# Mutations in a minibinder against the Sm domain of LSM12 homolog A

A phenylalanine, carried on a loop beside a run of β-strands, marked the binding site on the Sm domain of *Drosophila melanogaster* LSM12 homolog A. An 83-residue minibinder was modelled against this site, with its third strand paired to a target strand and its second helix lying across a largely hydrophobic surface.

Target sequence: VNAVNDCFSIGSTVVCTTCFNEEVEGEVLAFDHNTKMLILKCRSKSTEELSDIYAMNLSLCSNVQVIKEC

Starting binder: SISRLARGVGEVLDEAFGGVEAGEITYMKRTLYDDNDNEFTLEIRYHPKKKAVHVVLKIRIKDEKVLRQVVEALLEVFRKYLN

This is the structural model for those sequences.
Amino acid sequence: VNAVNDCFSIGSTVVCTTCFNEEVEGEVLAFDHNTKMLILKCRSKSTEELSDIYAMNLSLCSNVQVIKEC
Amino acid sequence: SISRLARGVGEVLDEAFGGVEAGEITYMKRTLYDDNDNEFTLEIRYHPKKKAVHVVLKIRIKDEKVLRQVVEALLEVFRKYLN
């Protein structure tokens, strides 16, 4: 994570491993600095028409990478 | 006016966080519906002591206004319980 905090910019695509040991990749919809909650829009693995909205505590995630910047 | 889906998300999360007994992980899975009766699945895991939260909502939202309302409902509850 760099000083400009690019992985938290709305519209950026990030990948991380959650504290439940699941890998999540998605587009940032929101990041709340007070709670550290990151909200992502992810492609659903069940059907191609669905998206998943994931919300997780970023401070408990690992292997955080920004793969496309907004 | 707030969409049915966003209201449902907020209500279920409030139930999950507000009804939690100290030290126990809450797992909750609920079916929600939007204004057109489309079905959505909401899954929540929450460890109150660690403040570890994982929320998944399986959606098919094309209405940007509804999506934004869902995001705001999530944030509102997070700020209430996770400060």

The structures and binding effects described here, however plausible, were computed rather than measured. Every mutation was made in the binder, and each design was built on and compared with the best so far, termed the baseline.

## R45Y, V53A and L74M

Together, R45Y, V53A and L74M moved predicted binding upward. On the binder's second strand, Tyr45 replaced arginine against target Phe20. On the third, Ala53 gave up valine's contact with target Met37 and paired its backbone with target Asn57. In the helix, Met74 reached target Ile53 as well as Ile39. Aromatic packing, longer strand pairing or wider hydrophobic coverage could each have helped, and all three mutations were carried forward.

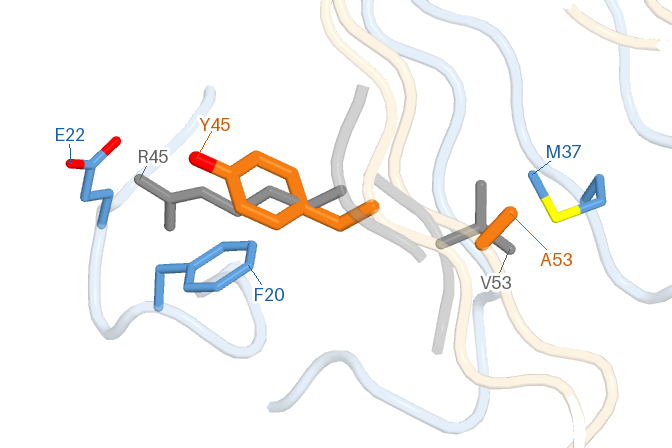
V53A and R45Y near target Phe20, Glu22 and Met37, with old side chains gray, new ones orange and target residues blue. These views use one predicted model apiece and draw its polar contacts as dashes; the text counts only contacts that most of the models share.

## K58P, L67M and F78V

With K58P, L67M and F78V, recognition of the target was predicted to deteriorate sharply. The binder's helical Phe78 had covered target Met37, Ile39 and Ala55, whereas valine reached only Met37. Proline, which cannot donate a backbone hydrogen bond, may have distorted the third strand, where binder Ala53 and Val55 lost their pairing. Binder Met67 preserved leucine's contacts, making it the least likely cause.

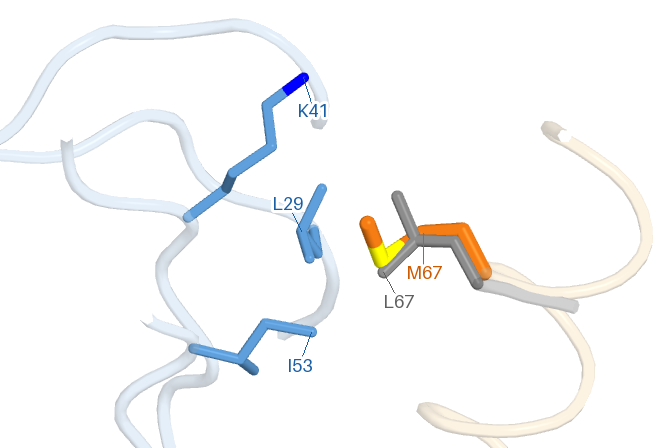
L67M beside target Leu29, Lys41 and Ile53.

## V71E and R79Y

For V71E with R79Y, predicted binding fell far below the baseline. The complex could not be modelled reliably, so the new contacts were unknown. Binder Val71 had rested on target Leu29 and Ile39, and binder Arg79 had formed a salt bridge with target Asp32. Burying a carboxylate and removing a charge pair were both plausible penalties for the helix.

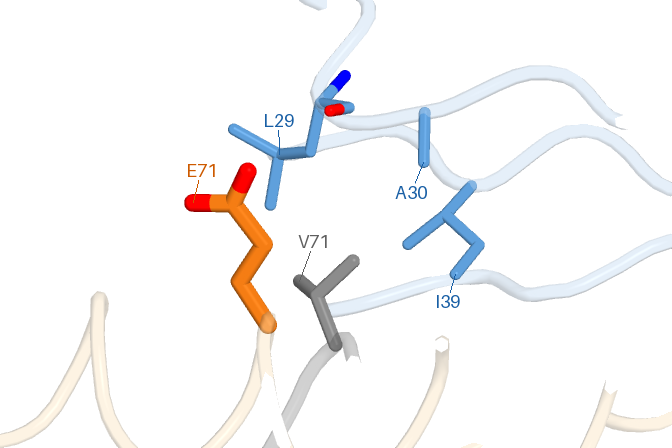
V71E with target Leu29, Ala30 and Ile39.

## I59G

I59G shifted computed binding upward. In the loop after the binder's third strand, isoleucine had paired with the backbone of target Ser51 and leaned on target Ile53. Glycine instead made a backbone hydrogen bond to target Asp52, while binder Lys58 and Arg60 settled against target Asp52 and Ser51, respectively. Removing the branched side chain probably let the loop fit more comfortably, and I59G joined the baseline.

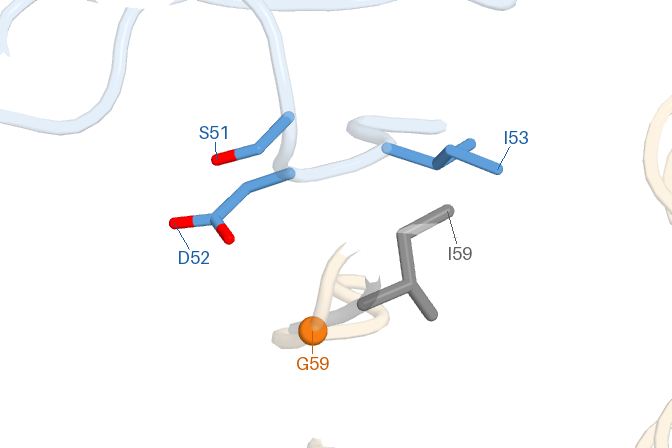
I59G alongside target Ser51, Asp52 and Ile53.

## Y45L and G59N

When Y45L and G59N were introduced, predicted recognition continued essentially unaltered, and neither was retained. Binder Leu45 still met target Phe20, suggesting that this contact did not require an aromatic partner. Binder Asn59 kept the backbone hydrogen bond to target Asp52, consistent with asparagine's tolerance of conformations often occupied by glycine.

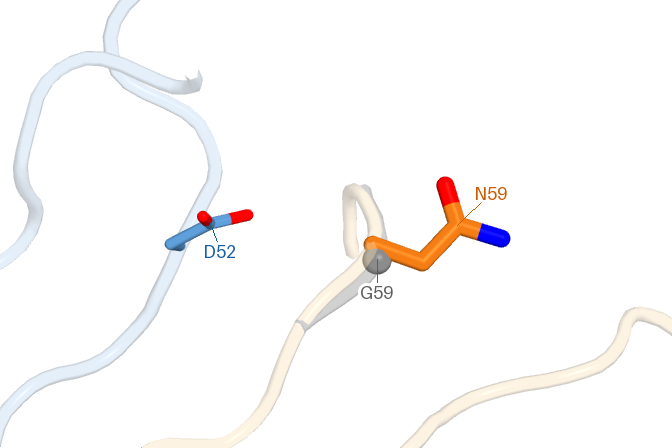
G59N next to target Asp52.

## K58T and L67M

Relative to the baseline, K58T with L67M weakened modelled binding. Binder Thr58 stayed against target Asp52, but neighbouring Gly59 lost its hydrogen bond to that residue. Binder Met67 remained on target Leu29 while exchanging target Ile53 for Lys41. Either the disturbed loop or the altered helix packing could have been responsible.

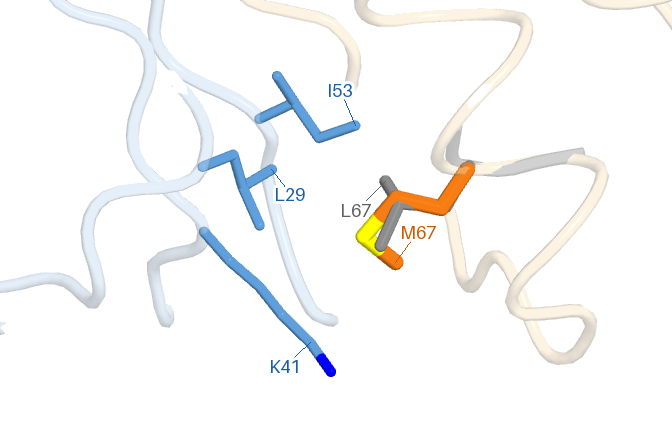
L67M among target Leu29, Lys41 and Ile53.

## K58T and G59I

The combination of K58T and G59I sent predicted binding downward. Binder Thr58 gained a hydrogen bond to target Asp52, but Ile59 abandoned glycine's bond to that residue and returned to target Ser51 and Ile53. Because this reversed an earlier favorable mutation, isoleucine was a likely contributor, although threonine's share was unresolved.

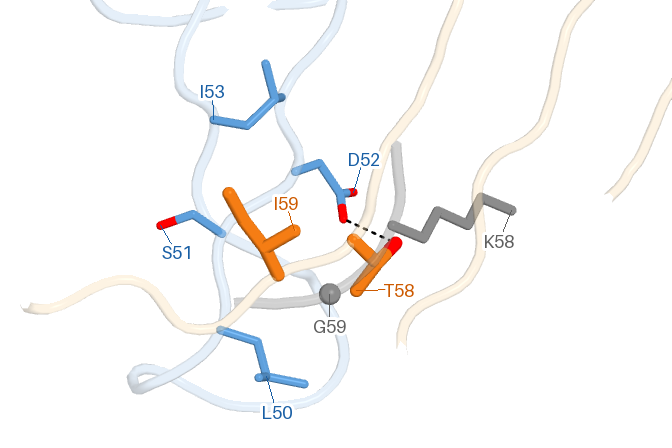
G59I and K58T facing target Leu50, Ser51, Asp52 and Ile53.

## V55I, K58T and G59I

With V55I, K58T and G59I, recognition was again expected to deteriorate. On the binder's third strand, Ile55 kept its backbone pairing with target Ala55 and added packing against it. Binder Ile59 once more lacked the backbone bond to target Asp52, and binder Arg60 lost a salt bridge to target Glu49. Any benefit from the larger side chain at 55 was apparently insufficient to compensate.

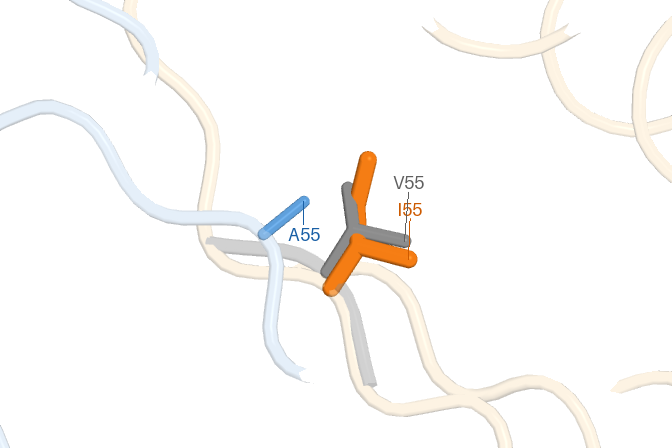
V55I opposite target Ala55.

## G59I and F78Y

For G59I with F78Y, computed binding was far poorer than the baseline. Binder Ile59 resumed its former contacts, while Tyr78 held target Met37 and Ala55 but lost Ile39. Farther away, binder Ala52 left target Asn57 and Leu60. The added hydroxyl may have suited the hydrophobic patch poorly and shifted the binder, though its effect was not separated from that of G59I.

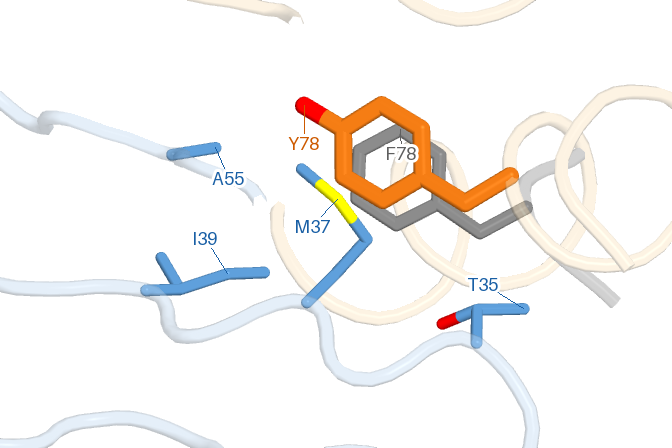
F78Y near target Thr35, Met37, Ile39 and Ala55.

## H54A, L57Y and L75F

H54A, L57Y and L75F drove predicted binding steeply downward. On the binder's third strand, His54 had nestled among target Thr18, Cys19, Phe20, Tyr54 and Met56, whereas alanine scarcely reached the target. Binder Tyr57 kept leucine's contacts with target Ile53, and the bulkier Phe75 spread onto target Phe31 and Asp32. The vacated histidine site offered the simplest explanation, but the binder's loop also rearranged, and no mutation was tested alone.

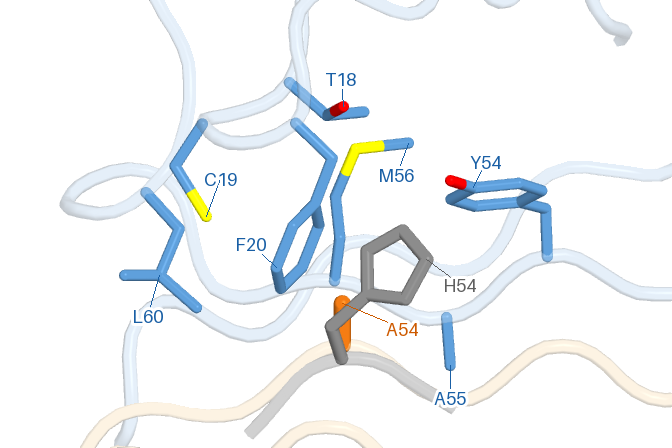
H54A with target Thr18, Cys19, Phe20, Tyr54 and Met56.

## F78K

When F78K was made alone, modelled recognition deteriorated. Lysine kept contact with target Met37 but left Ile39 and Ala55 for the more polar Thr35 and Asn57, and binder Ala53 lost its backbone pairing. This design isolated position 78 and suggested that a flexible, charged chain could not replace a nonpolar ring on this patch.

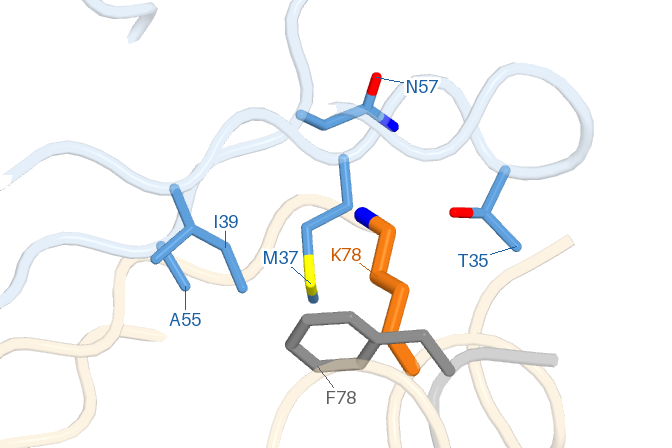
F78K amid target Thr35, Met37, Ile39, Ala55 and Asn57.

## H47F and R60D

Compared with the baseline, H47F with R60D improved predicted binding. On the binder's second strand, Phe47 gave target Leu60 a more hydrophobic partner than histidine. In the loop, binder Asp60 surrendered arginine's salt bridge to target Glu49, but lay against target Leu50 and hydrogen-bonded to Ser51. Either change could have supplied the gain, and both entered the baseline.

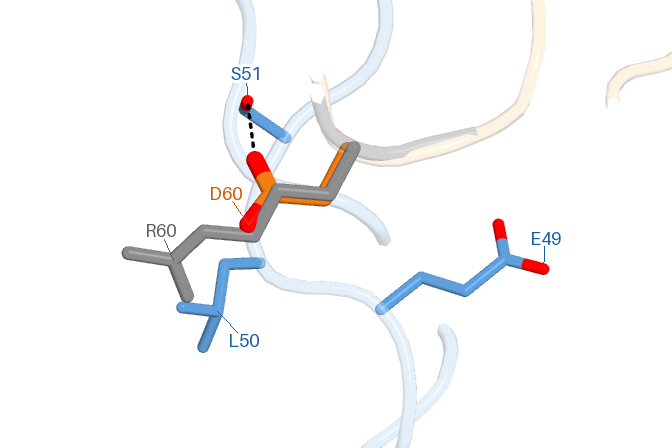
R60D beside target Glu49, Leu50 and Ser51.

## K58N

K58N moved computed binding in neither direction and was not adopted. Asparagine maintained lysine's contact with target Asp52 and added a hydrogen bond to it. A positive charge therefore seemed unnecessary at this binder position, despite the acidic partner.

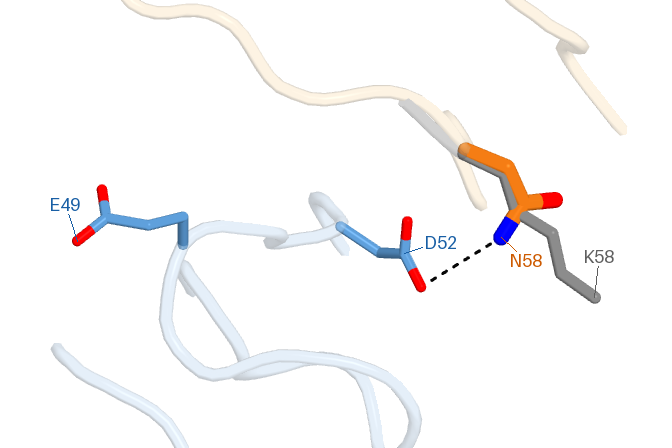
K58N near target Glu49 and Asp52.

## G59K and D60T

With G59K and D60T, recognition was predicted to remain much the same, so the baseline stood. Binder Lys59 preserved the backbone hydrogen bond to target Asp52, showing again that this bond did not require glycine. Both new residues also paired with the backbone of target Ser51. Lost packing at binder Val71 and Arg79 may have offset these additions.

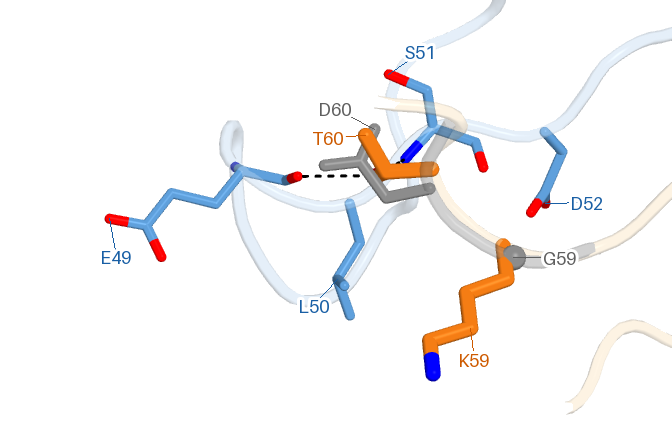
D60T and G59K along target Glu49, Leu50, Ser51 and Asp52.

## D60E

For D60E, modelled binding stayed level with the baseline, which was kept. The longer glutamate still rested on target Leu50 but lost aspartate's hydrogen bond to target Ser51. That bond thus appeared to contribute little, as is common where water can substitute for a polar partner.

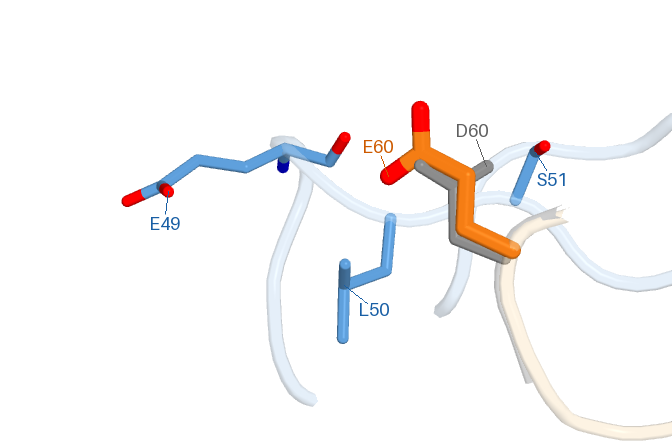
D60E with target Glu49, Leu50 and Ser51.

## L57W, D60S and L67S

L57W, D60S and L67S produced no clear shift in predicted binding and were set aside. Binder Trp57 retained backbone pairing with target Ile53 and also pressed against it, while binder Ser60 stayed on target Leu50 and Ser51. Binder Ser67 lost leucine's contacts with target Leu29 and Ile53. Either those contacts were dispensable or the large tryptophan compensated for them.

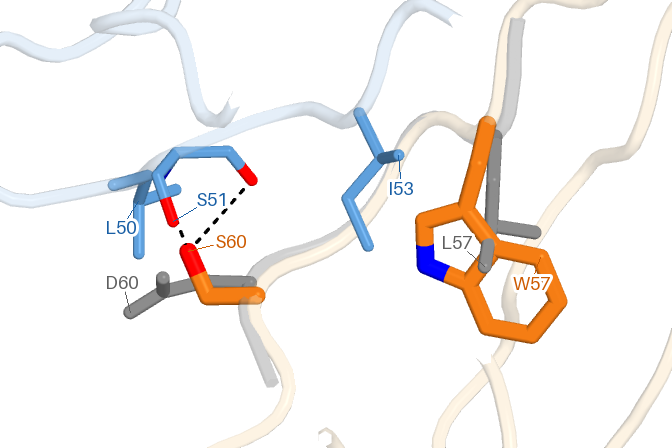
D60S and L57W near target Leu50, Ser51 and Ile53.

## A52N and L67M

After A52N and L67M, computed recognition continued largely unaltered, and neither was carried forward. On the binder's third strand, Asn52 added a hydrogen bond to target Ser59 without evident benefit. Binder Met67 reached target Lys41 while keeping Leu29 and Ile53. Its tolerance here suggested that the accompanying mutations mattered more in the earlier designs containing it.

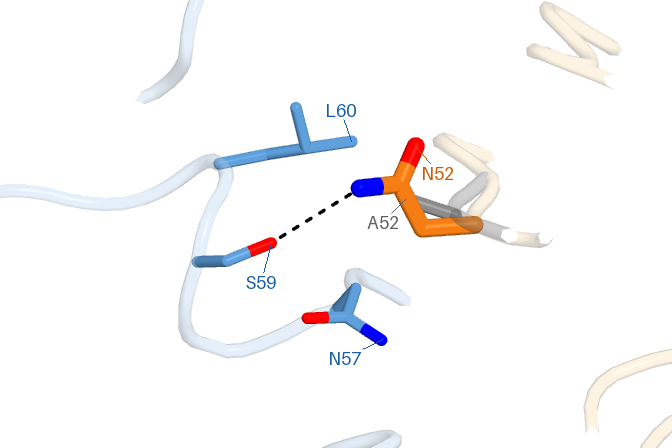
A52N beside target Asn57, Ser59 and Leu60.

## N83Q

With N83Q, predicted binding persisted at about the baseline level, and the mutation was not kept. The binder's terminal asparagine had only grazed target Thr35, whereas the longer glutamine reached target Asn34. A contact at a potentially mobile chain end probably offered little stabilization.

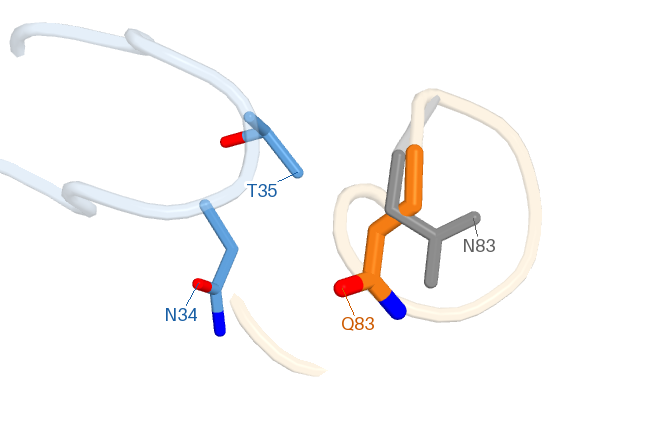
N83Q next to target Asn34 and Thr35.

## The resulting design and the target's preferences

The best design overall carried R45Y, H47F, V53A, I59G, R60D and L74M. It was predicted to bind far better than the starting binder, and its interface was modelled with confidence.

Final binder: SISRLARGVGEVLDEAFGGVEAGEITYMKRTLYDDNDNEFTLEIYYFPKKKAAHVVLKGDIKDEKVLRQVVEAMLEVFRKYLN

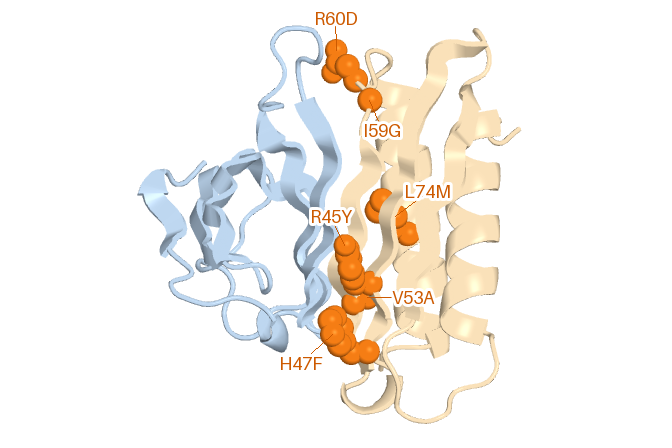
The whole final complex, with the target pale blue, the binder pale orange and side chains that differ from the start as orange spheres.

The predictions favored a binder strand whose backbone at positions 53, 55 and 57 paired with target Asn57, Ala55 and Ile53. Alongside it, binder His54 filled the site between target Phe20 and Tyr54, tyrosine or leucine at 45 covered target Phe20, and phenylalanine at 47 met target Leu60. On the helix, they favored nonpolar side chains at 71, 74 and 75, arginine at 79 opposite target Asp32, and, most clearly, phenylalanine at 78. Every replacement of that ring lost contact with target Ile39.

In the loop, the preferred designs kept a backbone hydrogen bond from position 59 to target Asp52, which glycine, asparagine and lysine allowed. Aspartate, glutamate, serine and threonine all appeared acceptable at 60, as did lysine or asparagine at 58, while positions 52, 67 and 83 tolerated change.

The predictions argued directly against isoleucine at 59 and lysine at 78. Less certainly, because these came only in combinations, they argued against proline or threonine at 58, alanine at 54, glutamate at 71, valine or tyrosine at 78, and tyrosine at 79. Overall, they favored preserving strand pairing and hydrophobic packing over adding polar contacts at the rim.